Designing a minibinder against a DUF2218 protein

An arginine on one of the target's helices meets a glutamine, a leucine, an aspartate and a glutamate of the starting binder, all at once. The target is a DUF2218 domain-containing protein from Roseobacteraceae, possibly just one domain of it, and the binder has 77 residues. Nothing here has been made or tested: all structures and binding effects are computed.

The target sequence is: MQLHSTFSTQRGGRYLSALCHHFGRKVEAWCDADTGWVTFPFGRCDLKQDVSGLRLVISATSQADLDRVVQVVTSHLERFAFLEHPELEWNHPAETSPSAMSEPTPHH

The starting binder is: QRLADAAAEFYRRRFGSLEEFRRWYERNGGPRYSAREIAEQAGRLAVRAQGPRATPDSFDDFADFFEQLVLDLRERQ

Co-folded model of the target and the binder:
Amino acid sequence: MQLHSTFSTQRGGRYLSALCHHFGRKVEAWCDADTGWVTFPFGRCDLKQDVSGLRLVISATSQADLDRVVQVVTSHLERFAFLEHPELEWNHPAETSPSAMSEPTPHH
Amino acid sequence: QRLADAAAEFYRRRFGSLEEFRRWYERNGGPRYSAREIAEQAGRLAVRAQGPRATPDSFDDFADFFEQLVLDLRERQ
């Protein structure tokens, strides 16, 4: 089971590094300048960034675990991007991605 | 993951605004130190306010939060 989200920001590399290094203190994680991943006991988060922002793909084997990864990743990105006030929308990936790295419209 | 909320709560209580955090940053030699070094000074304030409930992870989590805030201040200058 997978969900994906995008966060439009000029600081995607900064947040990618922050997420991977933070979680990497307790679980297996890795990143370079543009990509990264975090392996939780209950699921996985894959990250990519470019000039348009940060893309996140989460994976788990059950809905309960998927929700758990959503909550953990969302709360940490909200902390790291505190001043940008991210509002993530998590969507099922299509068999063909609708426009690559589509920017979701925030609902305030 | 409650610590993410605790960092924001401490920030609001101690500083109240980004302007007050910027003043603290400047008063504490902000441009002379790395972003992590200044963030760790703010993290020590946050851990002190937690008192005996602080854990080893508390400091790192507060410092992580404040490091991003310092980086934001530097980008706005």

That arginine is Arg14. The target's site also offers positively charged Arg11, Arg25, Lys26 and Arg79, along with His22 and the hydrophobic Phe80, Phe82 and Leu83. The binder faces them mainly with its fourth helix. Each trial makes a mutation in the best design so far, initially the starting binder.

Problem: On the binder's fourth helix, Asp72 forms salt bridges with target Arg11 and Arg14 and rests against Leu83. Is tyrosine in place of Asp72 predicted to be better, worse or a tie?

Solution: Worse. The ring packs against Arg11 and Leu83, but the salt bridges disappear. Binder Glu75 gains packing on Arg14, while binder Gln68 loses a hydrogen bond to it. Packing seems a poor substitute for negative charge here.

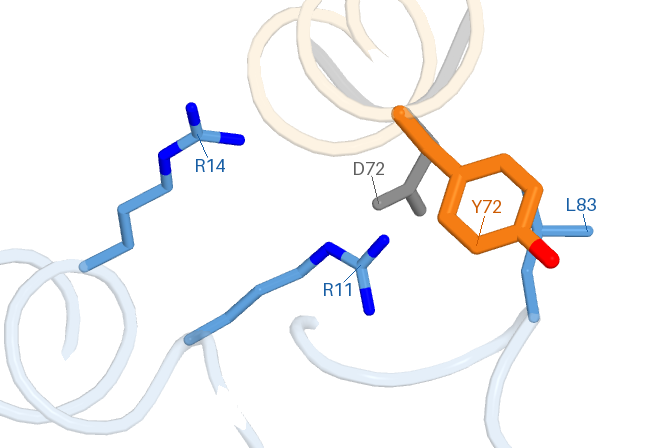
Tyrosine in place of Asp72 beside Arg11, Arg14 and Leu83, with the old side chain gray, the new one orange and target residues blue. The close-ups each come from a single predicted structure, whose polar contacts are dashed; only those that persist from model to model count as bonds in the text.

Problem: One turn away, binder Gln68 hydrogen-bonds to target Arg14, including through a backbone contact, and touches Phe80. Where does tryptophan in place of Gln68 stand against the best design so far?

Solution: Far behind in predicted binding, with no reliable placement on the target. The bulky indole probably cannot fit where glutamine does.

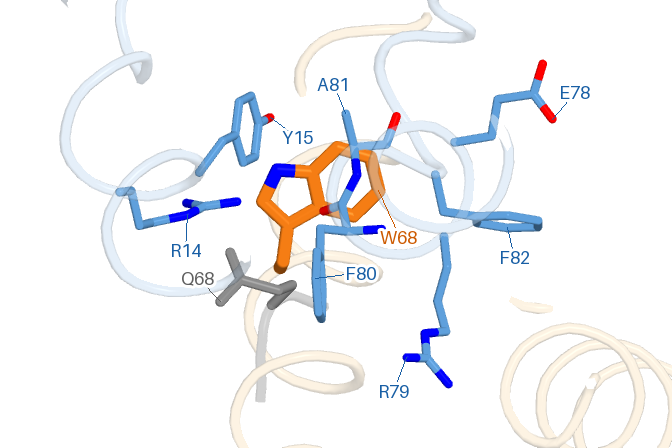
Tryptophan in place of Gln68, laid onto the earlier design's pose, near target Arg14, Tyr15 and Phe80.

Problem: Further along the helix, Glu75 lies against target Arg11 and forms salt bridges with it and Arg14. Would you expect leucine in place of Glu75 to help?

Solution: No, it is expected to hinder binding badly, and the binder's position becomes uncertain. Leucine offers the arginines neither charge nor hydrogen bonds, which likely accounts for the loss.

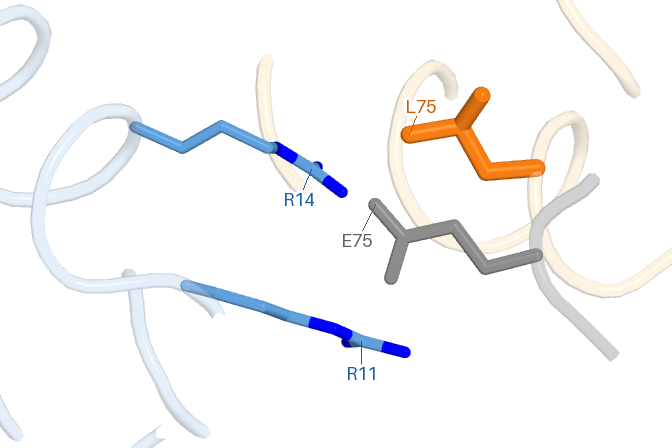
Leucine in place of Glu75, with target Arg11 and Arg14.

Problem: Phe65, also on the fourth helix, packs against target Arg79 and Phe82. Does leucine in place of Phe65 bring stronger binding?

Solution: No, predicted binding weakens. Leucine touches the same residues, so the contacts alone do not explain the drop. A flat ring may fit these neighbors better than a smaller, branched side chain.

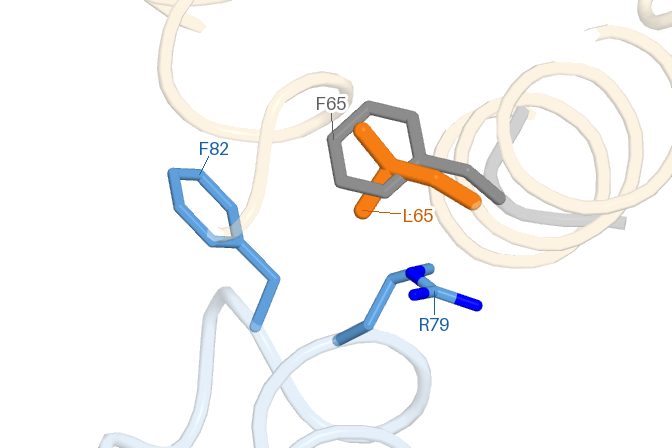
Leucine in place of Phe65, with target Arg79 and Phe82.

Problem: A turn earlier, binder Asp61 makes a salt bridge with target Arg25. Does arginine in place of Asp61 cost affinity?

Solution: Yes, a great deal in the prediction, which yields no dependable complex. Reversing the charge presumably turns attraction to Arg25 into repulsion.

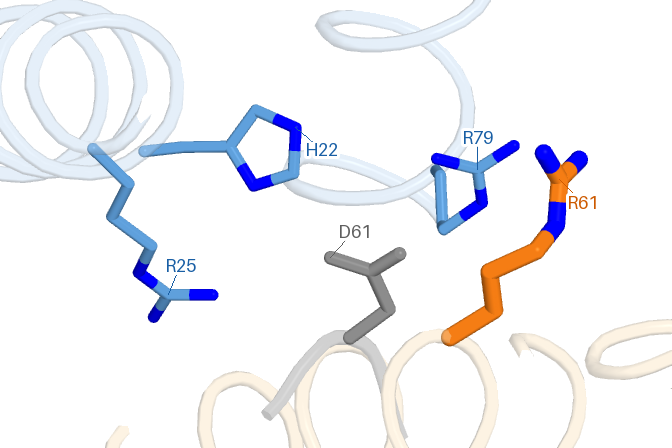
Arginine in place of Asp61, with target His22, Arg25 and Arg79.

Problem: Binder Gln68 has its hydrogen bonds to target Arg14 and its contact with Phe80. Is phenylalanine in place of Gln68 better, worse or a tie?

Solution: Much worse, by prediction, and the binding arrangement is unresolved. Though smaller than tryptophan, this ring is still bulky, and it has no polar group to offer Arg14.

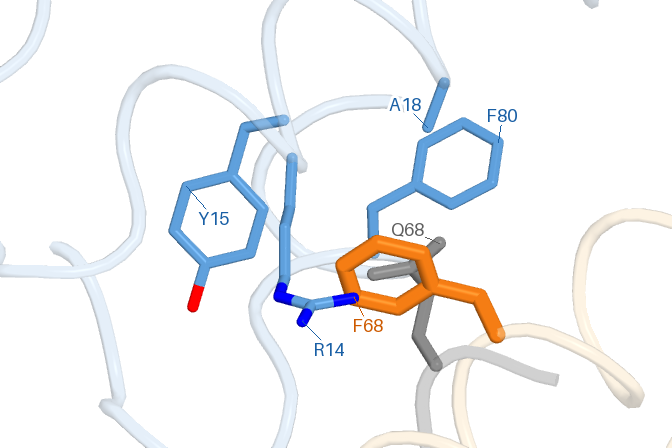
Phenylalanine in place of Gln68, with target Arg14, Tyr15, Ala18 and Phe80.

Problem: In the middle of the fourth helix, Asp64 hydrogen-bonds to target His22, pairs with the charge of Arg25 and touches Phe80. Where does histidine in place of Asp64 stand?

Solution: Far behind in computed binding, without a trustworthy pose. Histidine can form hydrogen bonds, but it is larger and lacks the negative charge, so it probably cannot serve His22 and Arg25 together.

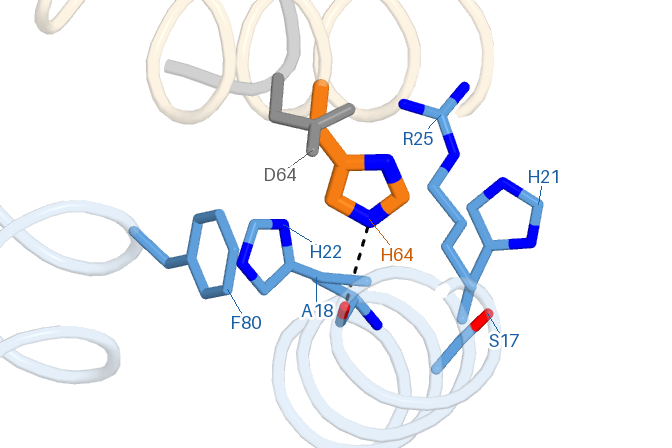
Histidine in place of Asp64, with target His22, Arg25 and Phe80.

Problem: Glutamine lets binder position 68 reach both target Arg14 and Phe80. Would you expect asparagine in place of Gln68 to help?

Solution: No, it should hinder binding in the model. Asparagine keeps the Phe80 contact but loses the hydrogen bonds to Arg14. It carries the same amide on a chain one carbon shorter, which suggests that reach matters.

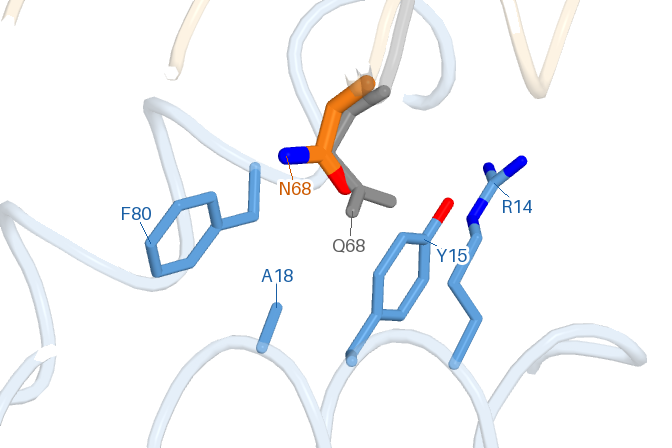
Asparagine in place of Gln68, with target Arg14, Tyr15, Ala18 and Phe80.

Problem: The ring of binder Phe65 sits against target Arg79 and Phe82. Does tryptophan in place of Phe65 strengthen binding?

Solution: No, modelled binding is weaker, and the binder cannot be placed with confidence. With leucine also behind, this spot seems to favor phenylalanine's particular size and shape.

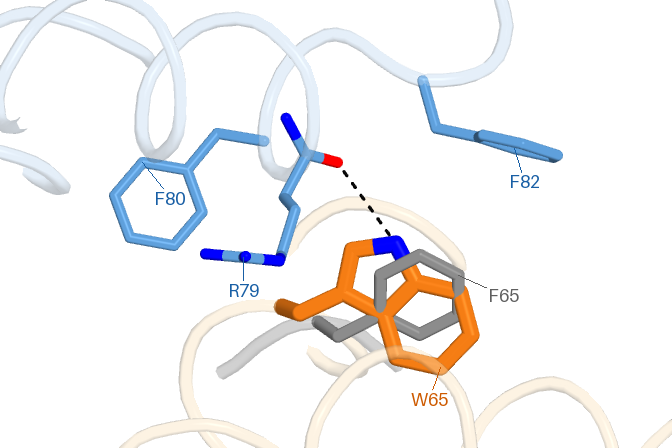
Tryptophan in place of Phe65, with target Arg79, Phe80 and Phe82.

Problem: Binder Gln68 combines polar contacts to target Arg14 with packing on Phe80. Does tyrosine in place of Gln68 lose affinity?

Solution: Yes, predicted affinity falls sharply, and no convincing pose emerges. A hydroxyl does not rescue the ring. Taken together, the substitutions here point to a need for a slender polar side chain long enough to reach Arg14.

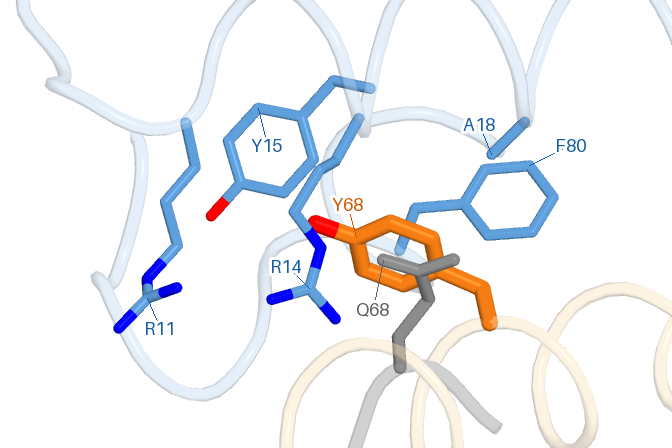
Tyrosine in place of Gln68, with target Arg14, Tyr15, Ala18 and Phe80.

Problem: Near the start of the fourth helix, Asp57 forms a salt bridge with target Lys26. Is tyrosine in place of Asp57 better, worse or a tie?

Solution: Worse, as computed. Tyrosine leans on target Arg79 instead, and that contact apparently does not repay the lost charge pair.

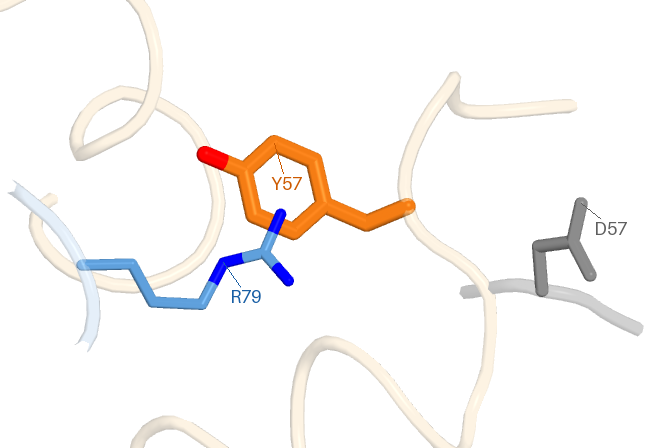
Tyrosine in place of Asp57 near target Arg79, with the old binder laid onto the new pose.

Problem: Binder Glu75 pairs with target Arg11 and Arg14 and packs against the former. Where does tryptophan in place of Glu75 stand?

Solution: Far behind in predicted binding, with the complex left in doubt. Tryptophan can stack on arginine, yet it suffers a large loss, as leucine does. The missing negative charge is the likely common cause.

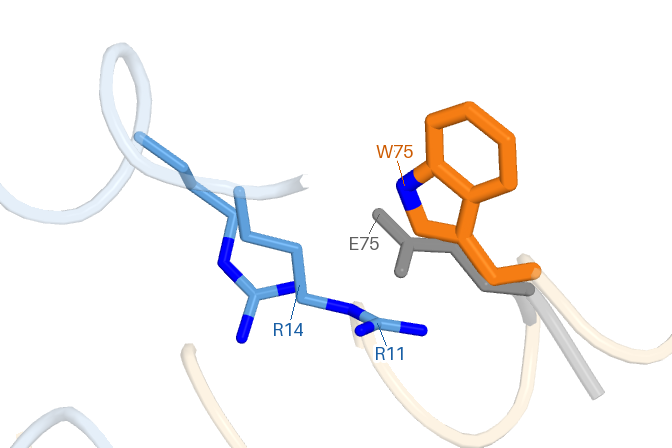
Tryptophan in place of Glu75, laid onto the earlier design's pose, with target Arg11 and Arg14.

Problem: On the binder's first helix, Ala8 touches target Phe82. Would you expect glutamate in place of Ala8 to help?

Solution: Yes, it is predicted to help, and this variant becomes the best design so far. Glutamate still packs on Phe82 and gains no new partner, so the contacts leave the improvement unexplained. Its negative charge may suit this arginine-rich surface.

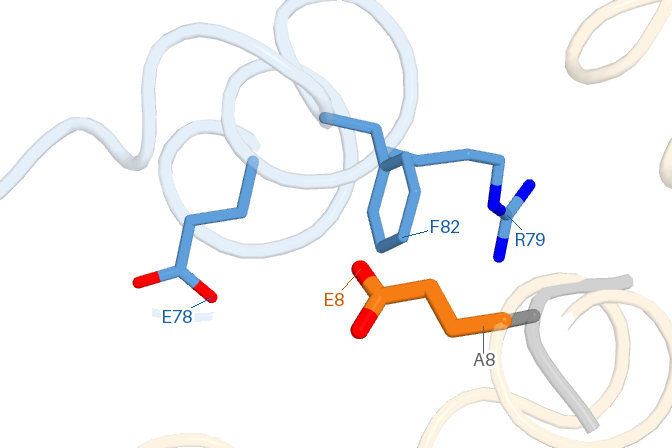
Glutamate in place of Ala8, with target Glu78, Arg79 and Phe82.

Problem: Pro31 lies in a binder loop and has no consistent contact with the target. Does arginine in place of Pro31 bring stronger binding?

Solution: Yes, predicted binding is stronger, and Arg31 is carried forward with Glu8. The arginine makes no lasting target contact either, although binder Asp57 now also packs against target Lys26. Any effect is probably indirect, and its mechanism is unclear.

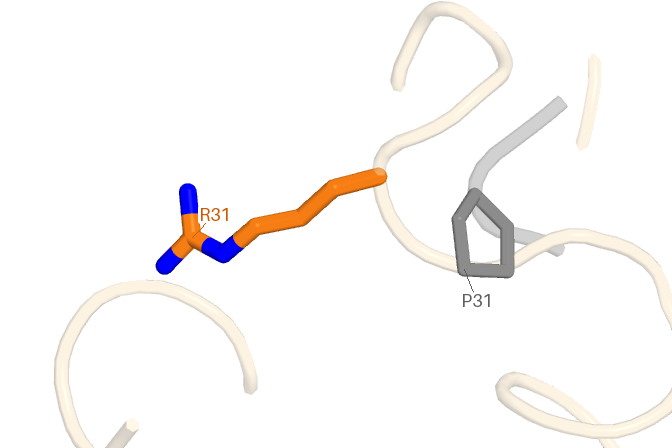
Arginine in place of Pro31, with no target residue close enough to be drawn.

Problem: Glu8 on the first helix rests against target Phe82. Does glycine in place of Glu8 lose affinity?

Solution: Yes, modelled affinity drops, so Glu8 stays. Glycine only grazes Phe82. Removing the side chain gives up packing and charge, and may also loosen the helix.

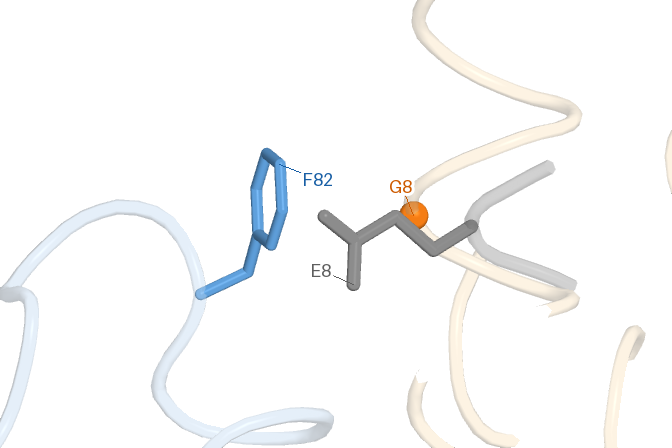
Glycine in place of Glu8, with target Phe82.

Problem: Next door, binder Ala7 makes no persistent contact with the target. Is proline in place of Ala7 better, worse or a tie?

Solution: Better in the prediction, and the mutation is kept. Proline packs against target Arg79, and binder Glu8 now forms a salt bridge with that arginine. Proline usually disrupts helices, but here it may shift the local backbone in a way that brings both residues within reach.

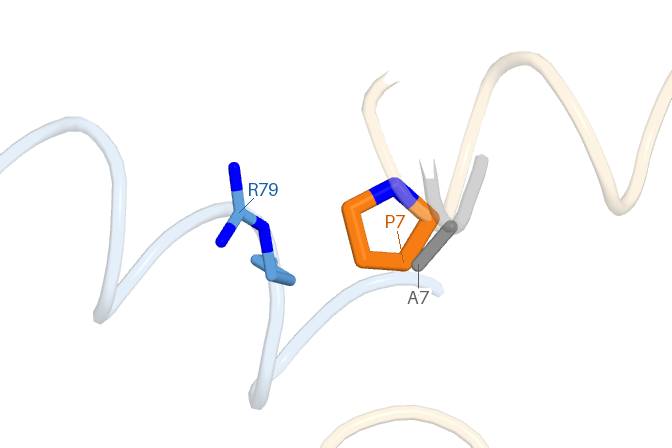
Proline in place of Ala7, with target Arg79.

The best design overall carries Pro7, Glu8 and Arg31. It is predicted to bind far better than the starting binder, with a confidently modelled interface.

Its sequence is: QRLADAPEEFYRRRFGSLEEFRRWYERNGGRRYSAREIAEQAGRLAVRAQGPRATPDSFDDFADFFEQLVLDLRERQ

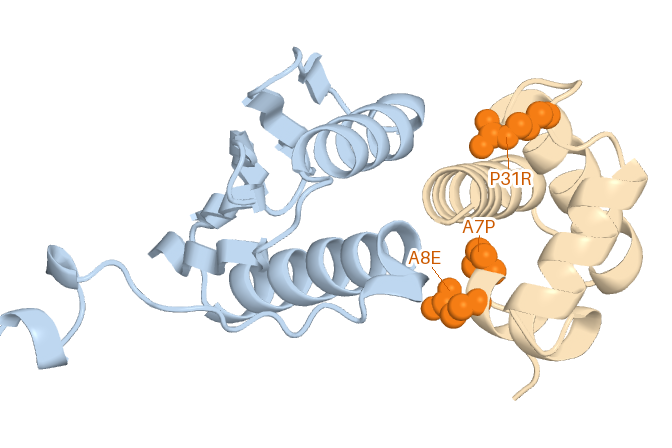
The whole final complex, with the target pale blue, the binder pale orange and the side chains that differ from the start as orange spheres.

The predictions favor an acidic fourth helix facing the target's positive charges: Asp57 for Lys26, Asp64 for His22 and Arg25, Asp72 for Arg14, and Glu75 for Arg11 and Arg14. Aspartate is also favored over arginine at binder position 61, although in the final model it is Asp60 that joins Asp64 in pairing with target Arg25. Position 68 does best with glutamine, whose amide can reach target Arg14.

On the hydrophobic side, they favor binder Phe65 against target Arg79 and Phe82. Binder Tyr11 and Arg12 also cover Phe82, while Leu18 and Leu69 meet target Leu83, though these positions go untested. On the first helix, the preferred residues are Pro7 and Glu8, both engaging target Arg79. Binder Arg31 is favored without a clear structural reason.

The predictions argue against trading the binder's interface acids for rings, hydrophobic side chains or positive charge. They also disfavor a ring or a shorter amide at position 68, leucine or tryptophan at 65, and glycine at 8.